Side-chain substitutions in a minibinder against a DUF2442 protein

The target is a DUF2442 domain-containing protein from Prolixibacteraceae, possibly just one domain of it. The site is built largely from loops, with aromatic and aliphatic side chains lying among charged ones.

Target sequence: MDTVLSAKNRAKKRKDNSENKVEKKTIKVENARYVDGYKIEIEFNDHSFKTIDFGIFLTNRPHPQYNKYNDTELFKQFKIEDGNLVWGENWDLIFPVIQLYRGNINV

Starting minibinder, 77 residues: SIRRLILRLRLKSGREVEIEVLLDDDEISQENLLEAVEKARRLKEESDSYETAMKAIKALANGDEEKAEEYMKELSQ

Co-folded model of the target and the binder:
């Protein structure tokens, strides 16, 4: 049952894409839970979990648009919108979901 | 390889502003994503296309380039 289709998938594996990632499936944030400090446990739509420490990012990449999230009471007010982890009414802070998924938000 | 995507927003004044979004190997960096959001936010009150531009940027944050291109096409109206 995996003749031409399997070979096609392997040959089209990433189709000039750069990486051998999960097949064309868009990874989305499904849930997120504040842990402590600047740590958030994130559940993705594939049922995997990753705990990300955003404190390193906030310390190393300050910016007027999101510096207010150094206040943990504001930092805790993150939301999930359309599969994205976001802060603020107008998305003061957002990360590419693939970076959250890989756990490498500082690259 | 670097790819450039252009979001064209028409201002109420009649001017057009472009927001350039860079993709490296079809992925947007956090820095480029933030920059795109920042540029779009500055035009919130000056452009009727703000919501559509943010939808395109949101799709890029998900890695959904196909949906992002749909919104970018909508911007050209």
């Amino acid at each position: 049952m995996d003749t031409v289709l399997s070979a096609k998938n392997r040959a089209k594996k990433r189709k000039d894409n750069s990486e051998n990632k999960v097949e064309k499936k868009t990874i989305k944030v499904e849930n997120a839970r504040y842990v402590d400090g600047y740590k958030i446990e994130i559940e993705f739509n594939d049922h995997s979990f990753k705990t990300i420490d955003f404190g390193i990012f906030l310390t190393n990449r300050p910016h007027p648009q999101y510096n207010k999230y150094n206040d943990t009471e504001l930092f805790k007010q993150f939301k999930i919108e359309d599969g994205n982890l976001v802060w603020g009414e107008n998305w003061d802070l957002i990360f590419p979901v693939i970076q959250l998924y890989r756990g490498n938000i500082n690259v | 390889s670097i790819r450039r995507l252009i979001l064209r927003l028409r201002l109420k004044s009649g001017r057009e502003v472009e927001i350039e979004v860079l993709l490296d190997d079809d992925e947007i960096s956090q820095e480029n994503l933030l920059e795109a959001v920042e540029k779009a936010r500055r035009l919130k009150e000056e452009s009727d296309s703000y919501e559509t531009a943010m939808k395109a940027i949101k799709a890029l944050a998900n890695g959904d380039e196909e949906k992002a291109e749909e919104y970018m096409k909508e911007l050209s109206q």

The binder lays its first helix across the target's F57, Y66 and I94 to P96, while its second helix runs past the target's D82, N84 and V97. All structures and outcomes here are computational predictions, not measurements. Each round makes substitutions in the template, the best binder so far, and is judged against it.

The first round pairs A61R with D64E and is predicted to bind far worse. In the template, A61 makes a backbone-to-backbone hydrogen bond with the target's V97, and D64 grazes the target's T26. The variant cannot be placed reliably. Arginine may not fit where the backbones come so close, though the two substitutions are not separated.

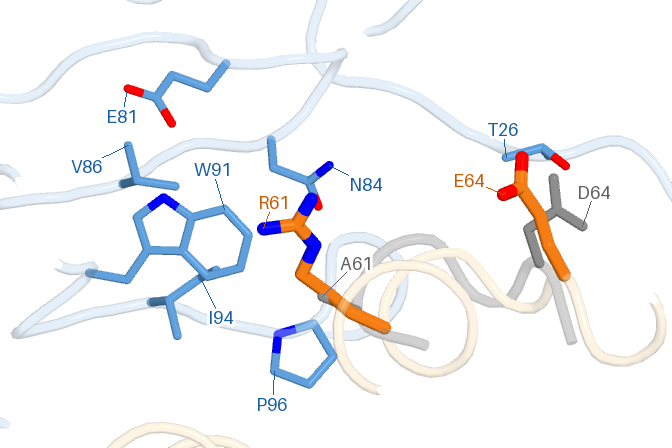
A61R and D64E near the target's T26, N84, W91 and P96, with old side chains gray, new ones orange and target residues blue. Dashes in these pictures mark polar contacts in a single prediction; the discussion ignores those that don't recur across predictions.

E27N with L33M gives a much poorer predicted binder. The neutral asparagine gives up the salt bridge to the target's R102 and rests against the target's I98. Methionine keeps leucine's partners, the target's I94, F95 and P96. The lost charge pair is the visible cost, but methionine's fit could matter too.

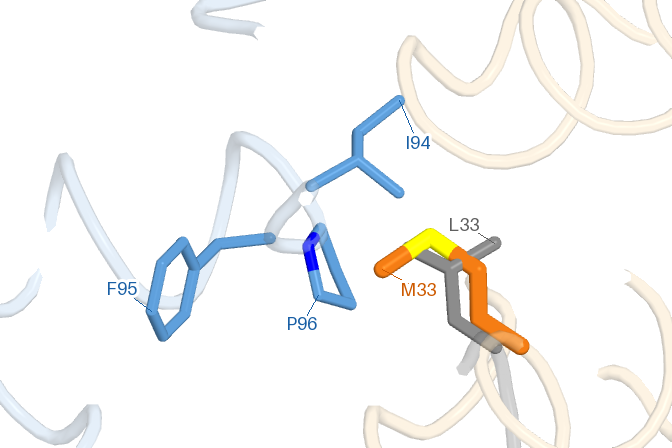
L33M beside the target's I94, F95 and P96.

S29Y and K58R together make binding far less likely, by the model. Tyrosine loses serine's faint touch on the target's P96 and Q99, while arginine keeps the salt bridge to the target's D82 and adds E81. Yet the binder settles differently, its Q30 leaving the target's F57 and its L34 leaving Y66. The extra charge pairing apparently cannot compensate.

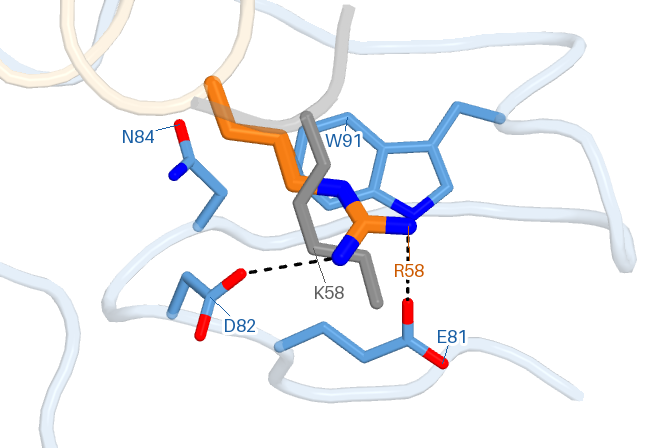
K58R among the target's E81, D82, N84 and W91.

The combination of L33Y and M54Y is predicted to be strongly deleterious. L33 sits against the target's I94 to P96, and M54 against the target's W91. With tyrosine at both, no dependable binding mode emerges, perhaps because one or both rings are too bulky.

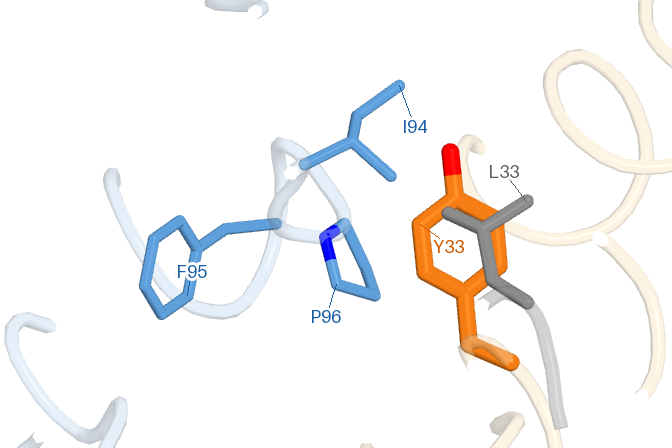
L33Y with the target's I94, F95 and P96.

With R41Q and D64H, the design is predicted to bind more weakly. Glutamine hydrogen-bonds to the backbone of the target's N90, but loses arginine's salt bridge to D92 and its contact with Q65. Histidine leans more firmly on the target's T26. Leaving D92 without its positive partner is a plausible cause.

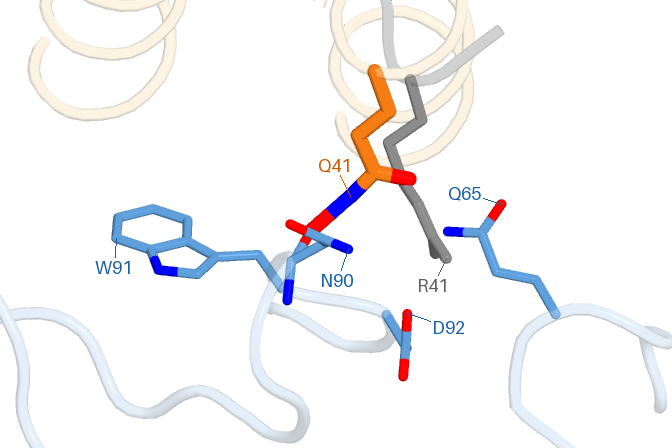
R41Q near the target's Q65, N90, W91 and D92.

D26L plus I28L is predicted to bind worse. Position 26 loses a marginal contact with the target's N17, and leucine at 28 only brushes the target's P96, where isoleucine sat snugly. Isoleucine's branch near the backbone may suit the proline ring better.

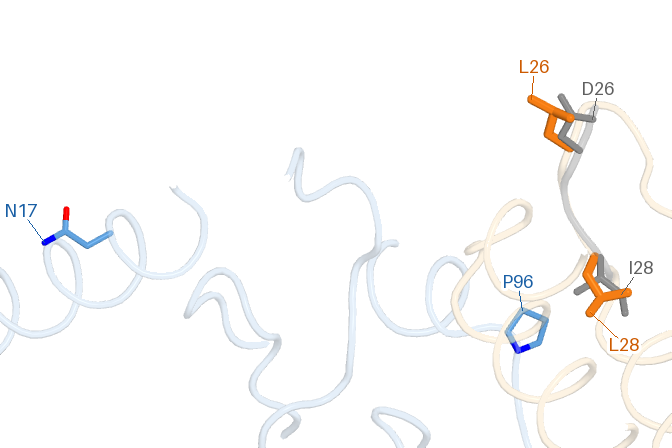
I28L and D26L with the target's N17 and P96.

E27D, on its own, makes a poorer predicted binder. The salt bridge to the target's R102 survives, so the contacts offer no clear explanation. Aspartate, one methylene shorter, may reach the arginine with less favorable geometry.

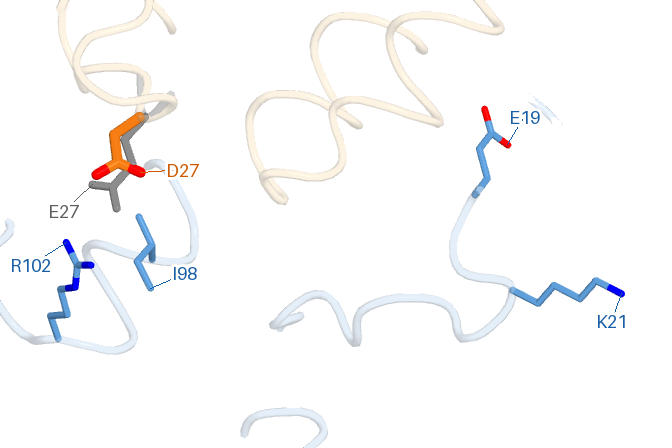
E27D near the target's E19, K21, I98 and R102.

Q30I together with L34A is predicted to be deleterious. Isoleucine keeps glutamine's contacts with the target's F57, F95 and P96 and adds I105, but cannot hydrogen-bond to the backbone of I94. Alanine still meets the target's Y66, with much less surface than leucine, and gains a backbone hydrogen bond to Q65. The binder's K44 loses its hydrogen bond to the target's N90.

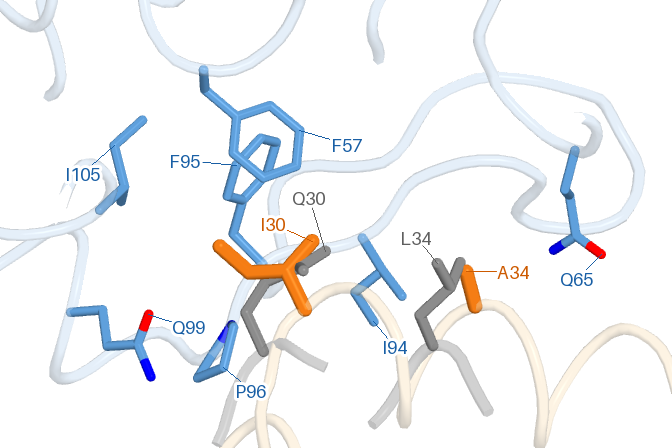
Q30I and L34A with the target's F57, Q65, F95, P96 and I105.

Q30I paired with E38M is predicted to bind more tightly, and becomes the template. Isoleucine again lies against the target's F57, F95, P96 and I105, now with Q99 too. Methionine retains glutamate's contact with the target's Q65 and extends to H63, where a flexible nonpolar chain can cover the ring. Since Q30I appears in both rounds, the reversal probably comes from keeping L34, adding M38, or both.

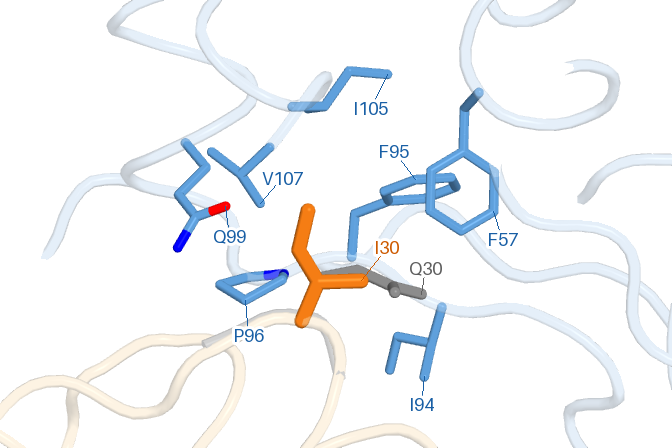
Q30I among the target's F57, F95, P96, Q99 and I105.

I30F and N62I yield a better predicted binder, and both are carried forward. Phenylalanine leaves the target's Q99 and I105 but adds Y66, L93 and I94 to F57, F95 and P96, a natural setting for an aromatic ring. Isoleucine at 62 trades hydrogen bonds to the target's G83 and N84 for nonpolar contact with G83 and V97, and stays against K28. Either or both could supply the gain.

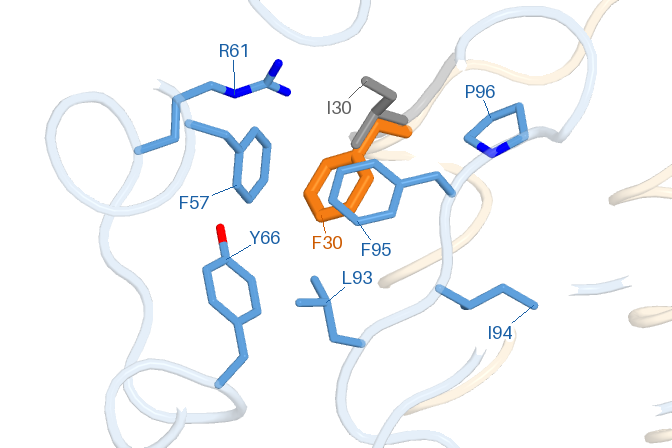
I30F surrounded by the target's F57, Y66, L93, I94, F95 and P96.

L33Y with L34Q is predicted to bind far more weakly. Tyrosine keeps leucine's neighbors, the target's I94 to P96, but glutamine leaves the target's H63 and Y66 to hydrogen-bond with the backbone of D92. The binder moves, and its K58 parts from the target's D82. A ring at 33 may be levering the helix out of place.

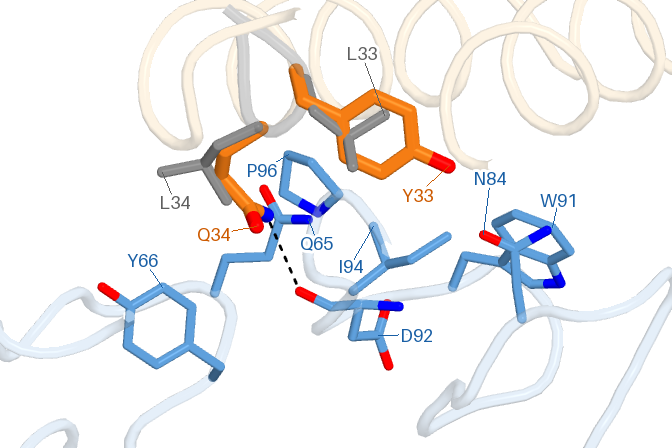
L34Q and L33Y near the target's Y66, D92, I94 and P96, with the old binder laid onto the new pose.

S76E is predicted to be neutral and is not kept. Neither serine nor glutamate at this third-helix position makes lasting contact with the target.

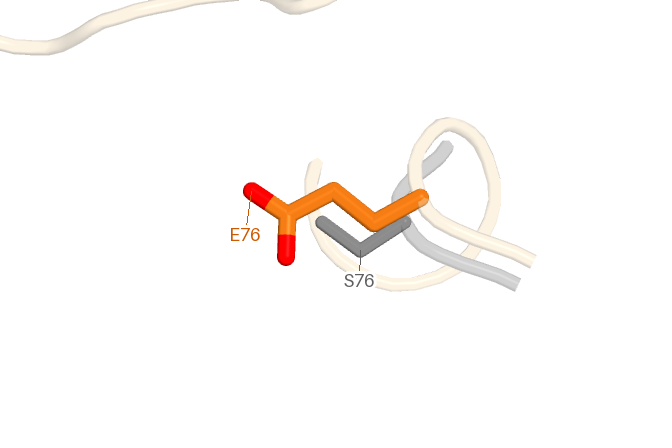
S76E, with no target residue close enough to draw.

F30Q and M38E, which restore two starting residues, leave the design less likely to bind, by the model. Glutamine regains the hydrogen bond to the backbone of the target's I94 but loses Y66 and L93, while glutamate only skims the target's H63 and Q65. Taken as a pair, the nonpolar residues seem to suit this face better.

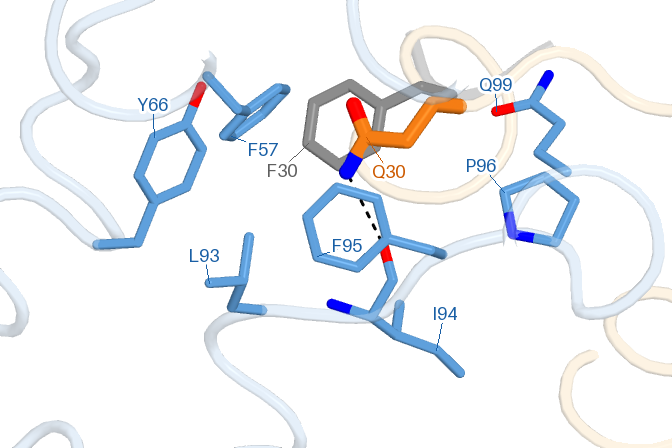
F30Q among the target's F57, Y66, L93, I94, F95 and P96.

L22E with S76E leaves predicted binding essentially unchanged, and the template stays. Both positions lie off the interface before and after, so the new charges find no target partner.

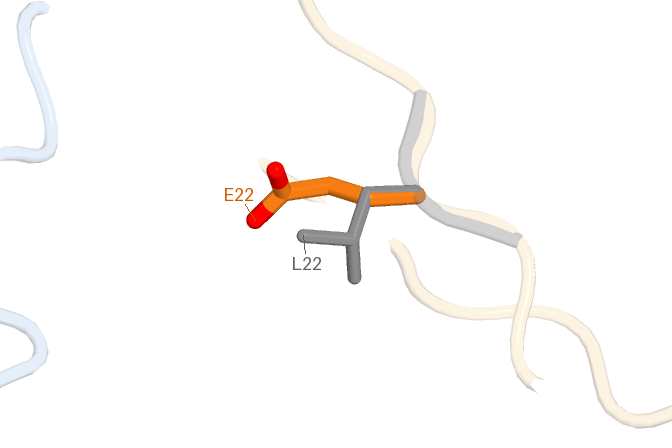
L22E, with the old binder laid onto the new pose and no target residue close enough to draw.

L34Q and I62V are predicted to bind about as well as the template, which is retained. Glutamine gives up leucine's hold on the target's H63 and Y66, only grazing Q65 and Y66. Valine keeps the target's K28, G83 and V97 and adds T26. Unless the effects cancel, L34Q is tolerated, which casts suspicion on L33Y in their earlier pairing.

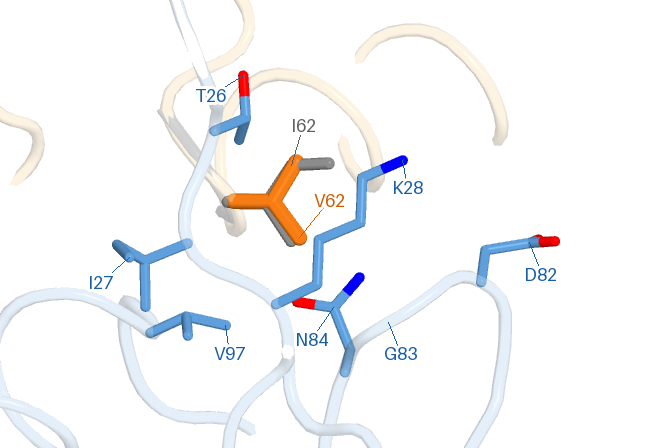
I62V near the target's T26, K28, G83 and V97.

E74K makes no real difference to predicted binding and is dropped. It reverses a charge on the third helix, where neither side chain engages the target.

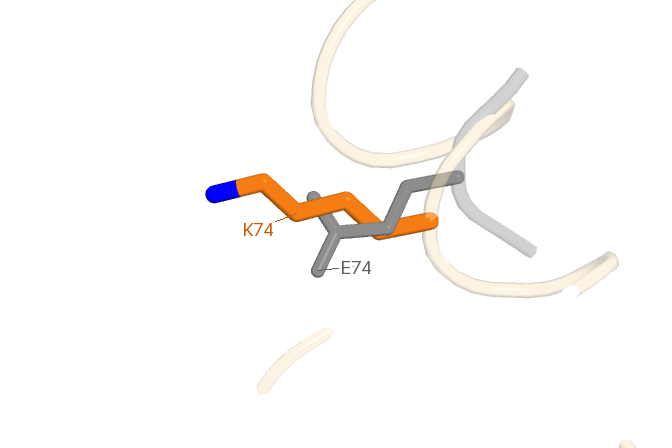
E74K, with no target residue within drawing range.

L33F with I62Y is a far poorer predicted binder. Phenylalanine meets the same target residues as leucine, I94 to P96, but the binder's F30 loses I94 and P96, which suggests crowding. Tyrosine at 62 hydrogen-bonds to the target's N84 and the backbone of D82, while losing G83 and V97. Either ring could be responsible.

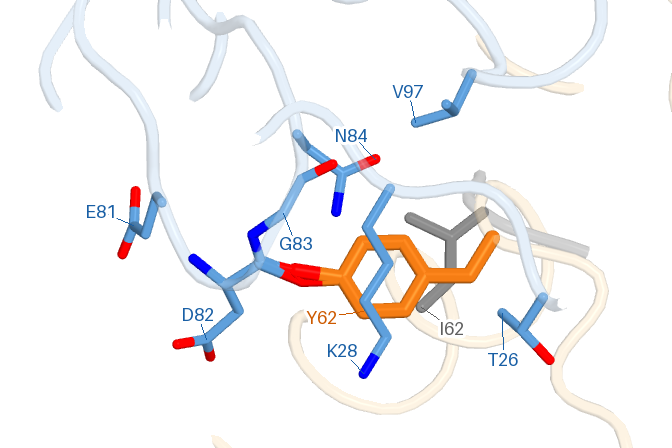
I62Y near the target's T26, K28, D82, N84 and V97.

K58A alone is predicted to be beneficial and enters the template. Alanine forfeits lysine's salt bridges to the target's E81 and D82, but keeps the backbone hydrogen bond to N84 and the contact with W91. The binder's K55 now pairs with D82, and its Y50 hydrogen-bonds to the target's N90. A short side chain may let the second helix seat better, with a neighbor supplying the charge.

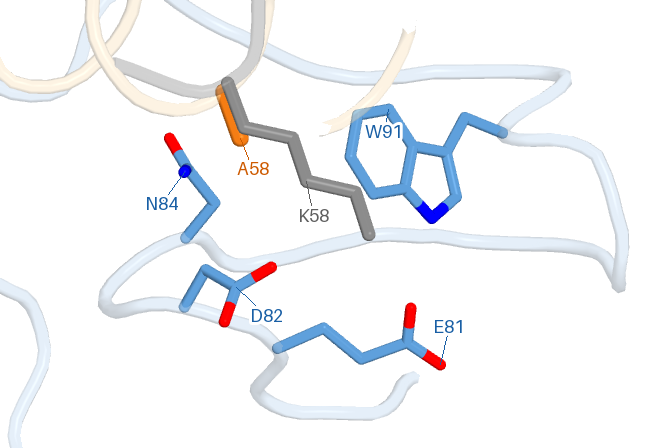
K58A beside the target's E81, D82, N84 and W91.

D24Y with A58K is predicted to bind worse. Position 24 stays clear of the target either way. Lysine recovers its salt bridge to the target's D82, but the binder's Y50 loses its hydrogen bond to the target's N90. This mirrors the previous round and points to the lysine, though D24Y is not tested alone.

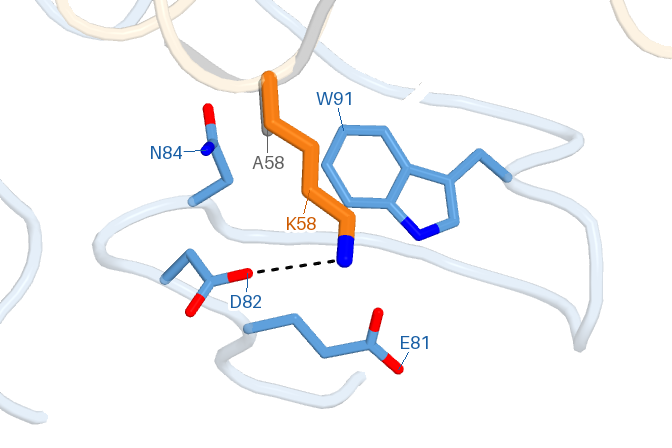
A58K beside the target's E81, D82, N84 and W91.

The best design overall is the template that took up K58A. It differs from the start by Q30F, E38M, K58A and N62I, is predicted to bind far better, and has a confidently modelled interface.

Final sequence: SIRRLILRLRLKSGREVEIEVLLDDDEISFENLLEAVMKARRLKEESDSYETAMKAIAALAIGDEEKAEEYMKELSQ

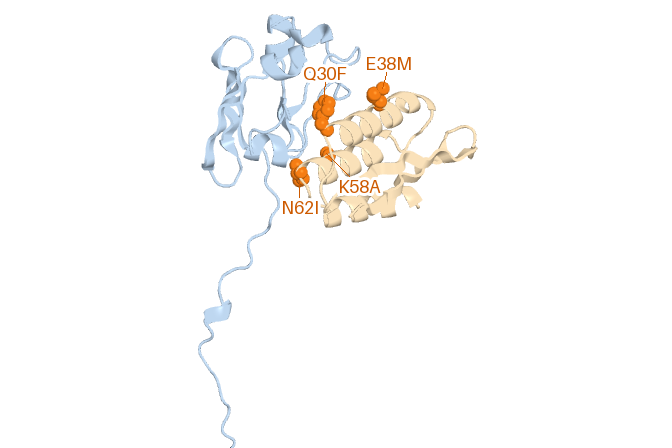
The final complex, with the target pale blue, the binder pale orange and side chains that differ from the start as orange spheres.

The predictions favor a nonpolar face on the binder's first helix. Phenylalanine at 30 lies among the target's F57, Y66, L93, F95 and P96, and methionine at 38 covers H63 and Q65. Leucine at 33 fits against I94 to P96; every replacement there fares far worse in the model, although each comes with a second substitution. Position 34 appears more forgiving, and isoleucine at 28 seems to suit P96.

On the second helix, the model favors alanine at 58 beside the target's N84 and W91, alanine at 61 against the backbone of V97, and isoleucine or valine at 62. The binder's V37 and M54 also cover W91. Around these contacts, the favored design has glutamate at 27 for the target's R102, arginine at 41 for D92 and lysine at 55 for D82.

The predictions argue against shortening E27 or placing a long basic residue at 58 and, less directly, against rings at 33, bulk at 61 or 62, and removing the charges at 27 and 41. An added salt bridge is no guarantee of tighter predicted binding, and the substitutions tried at 22, 74 and 76, away from the interface, bring no predicted gain.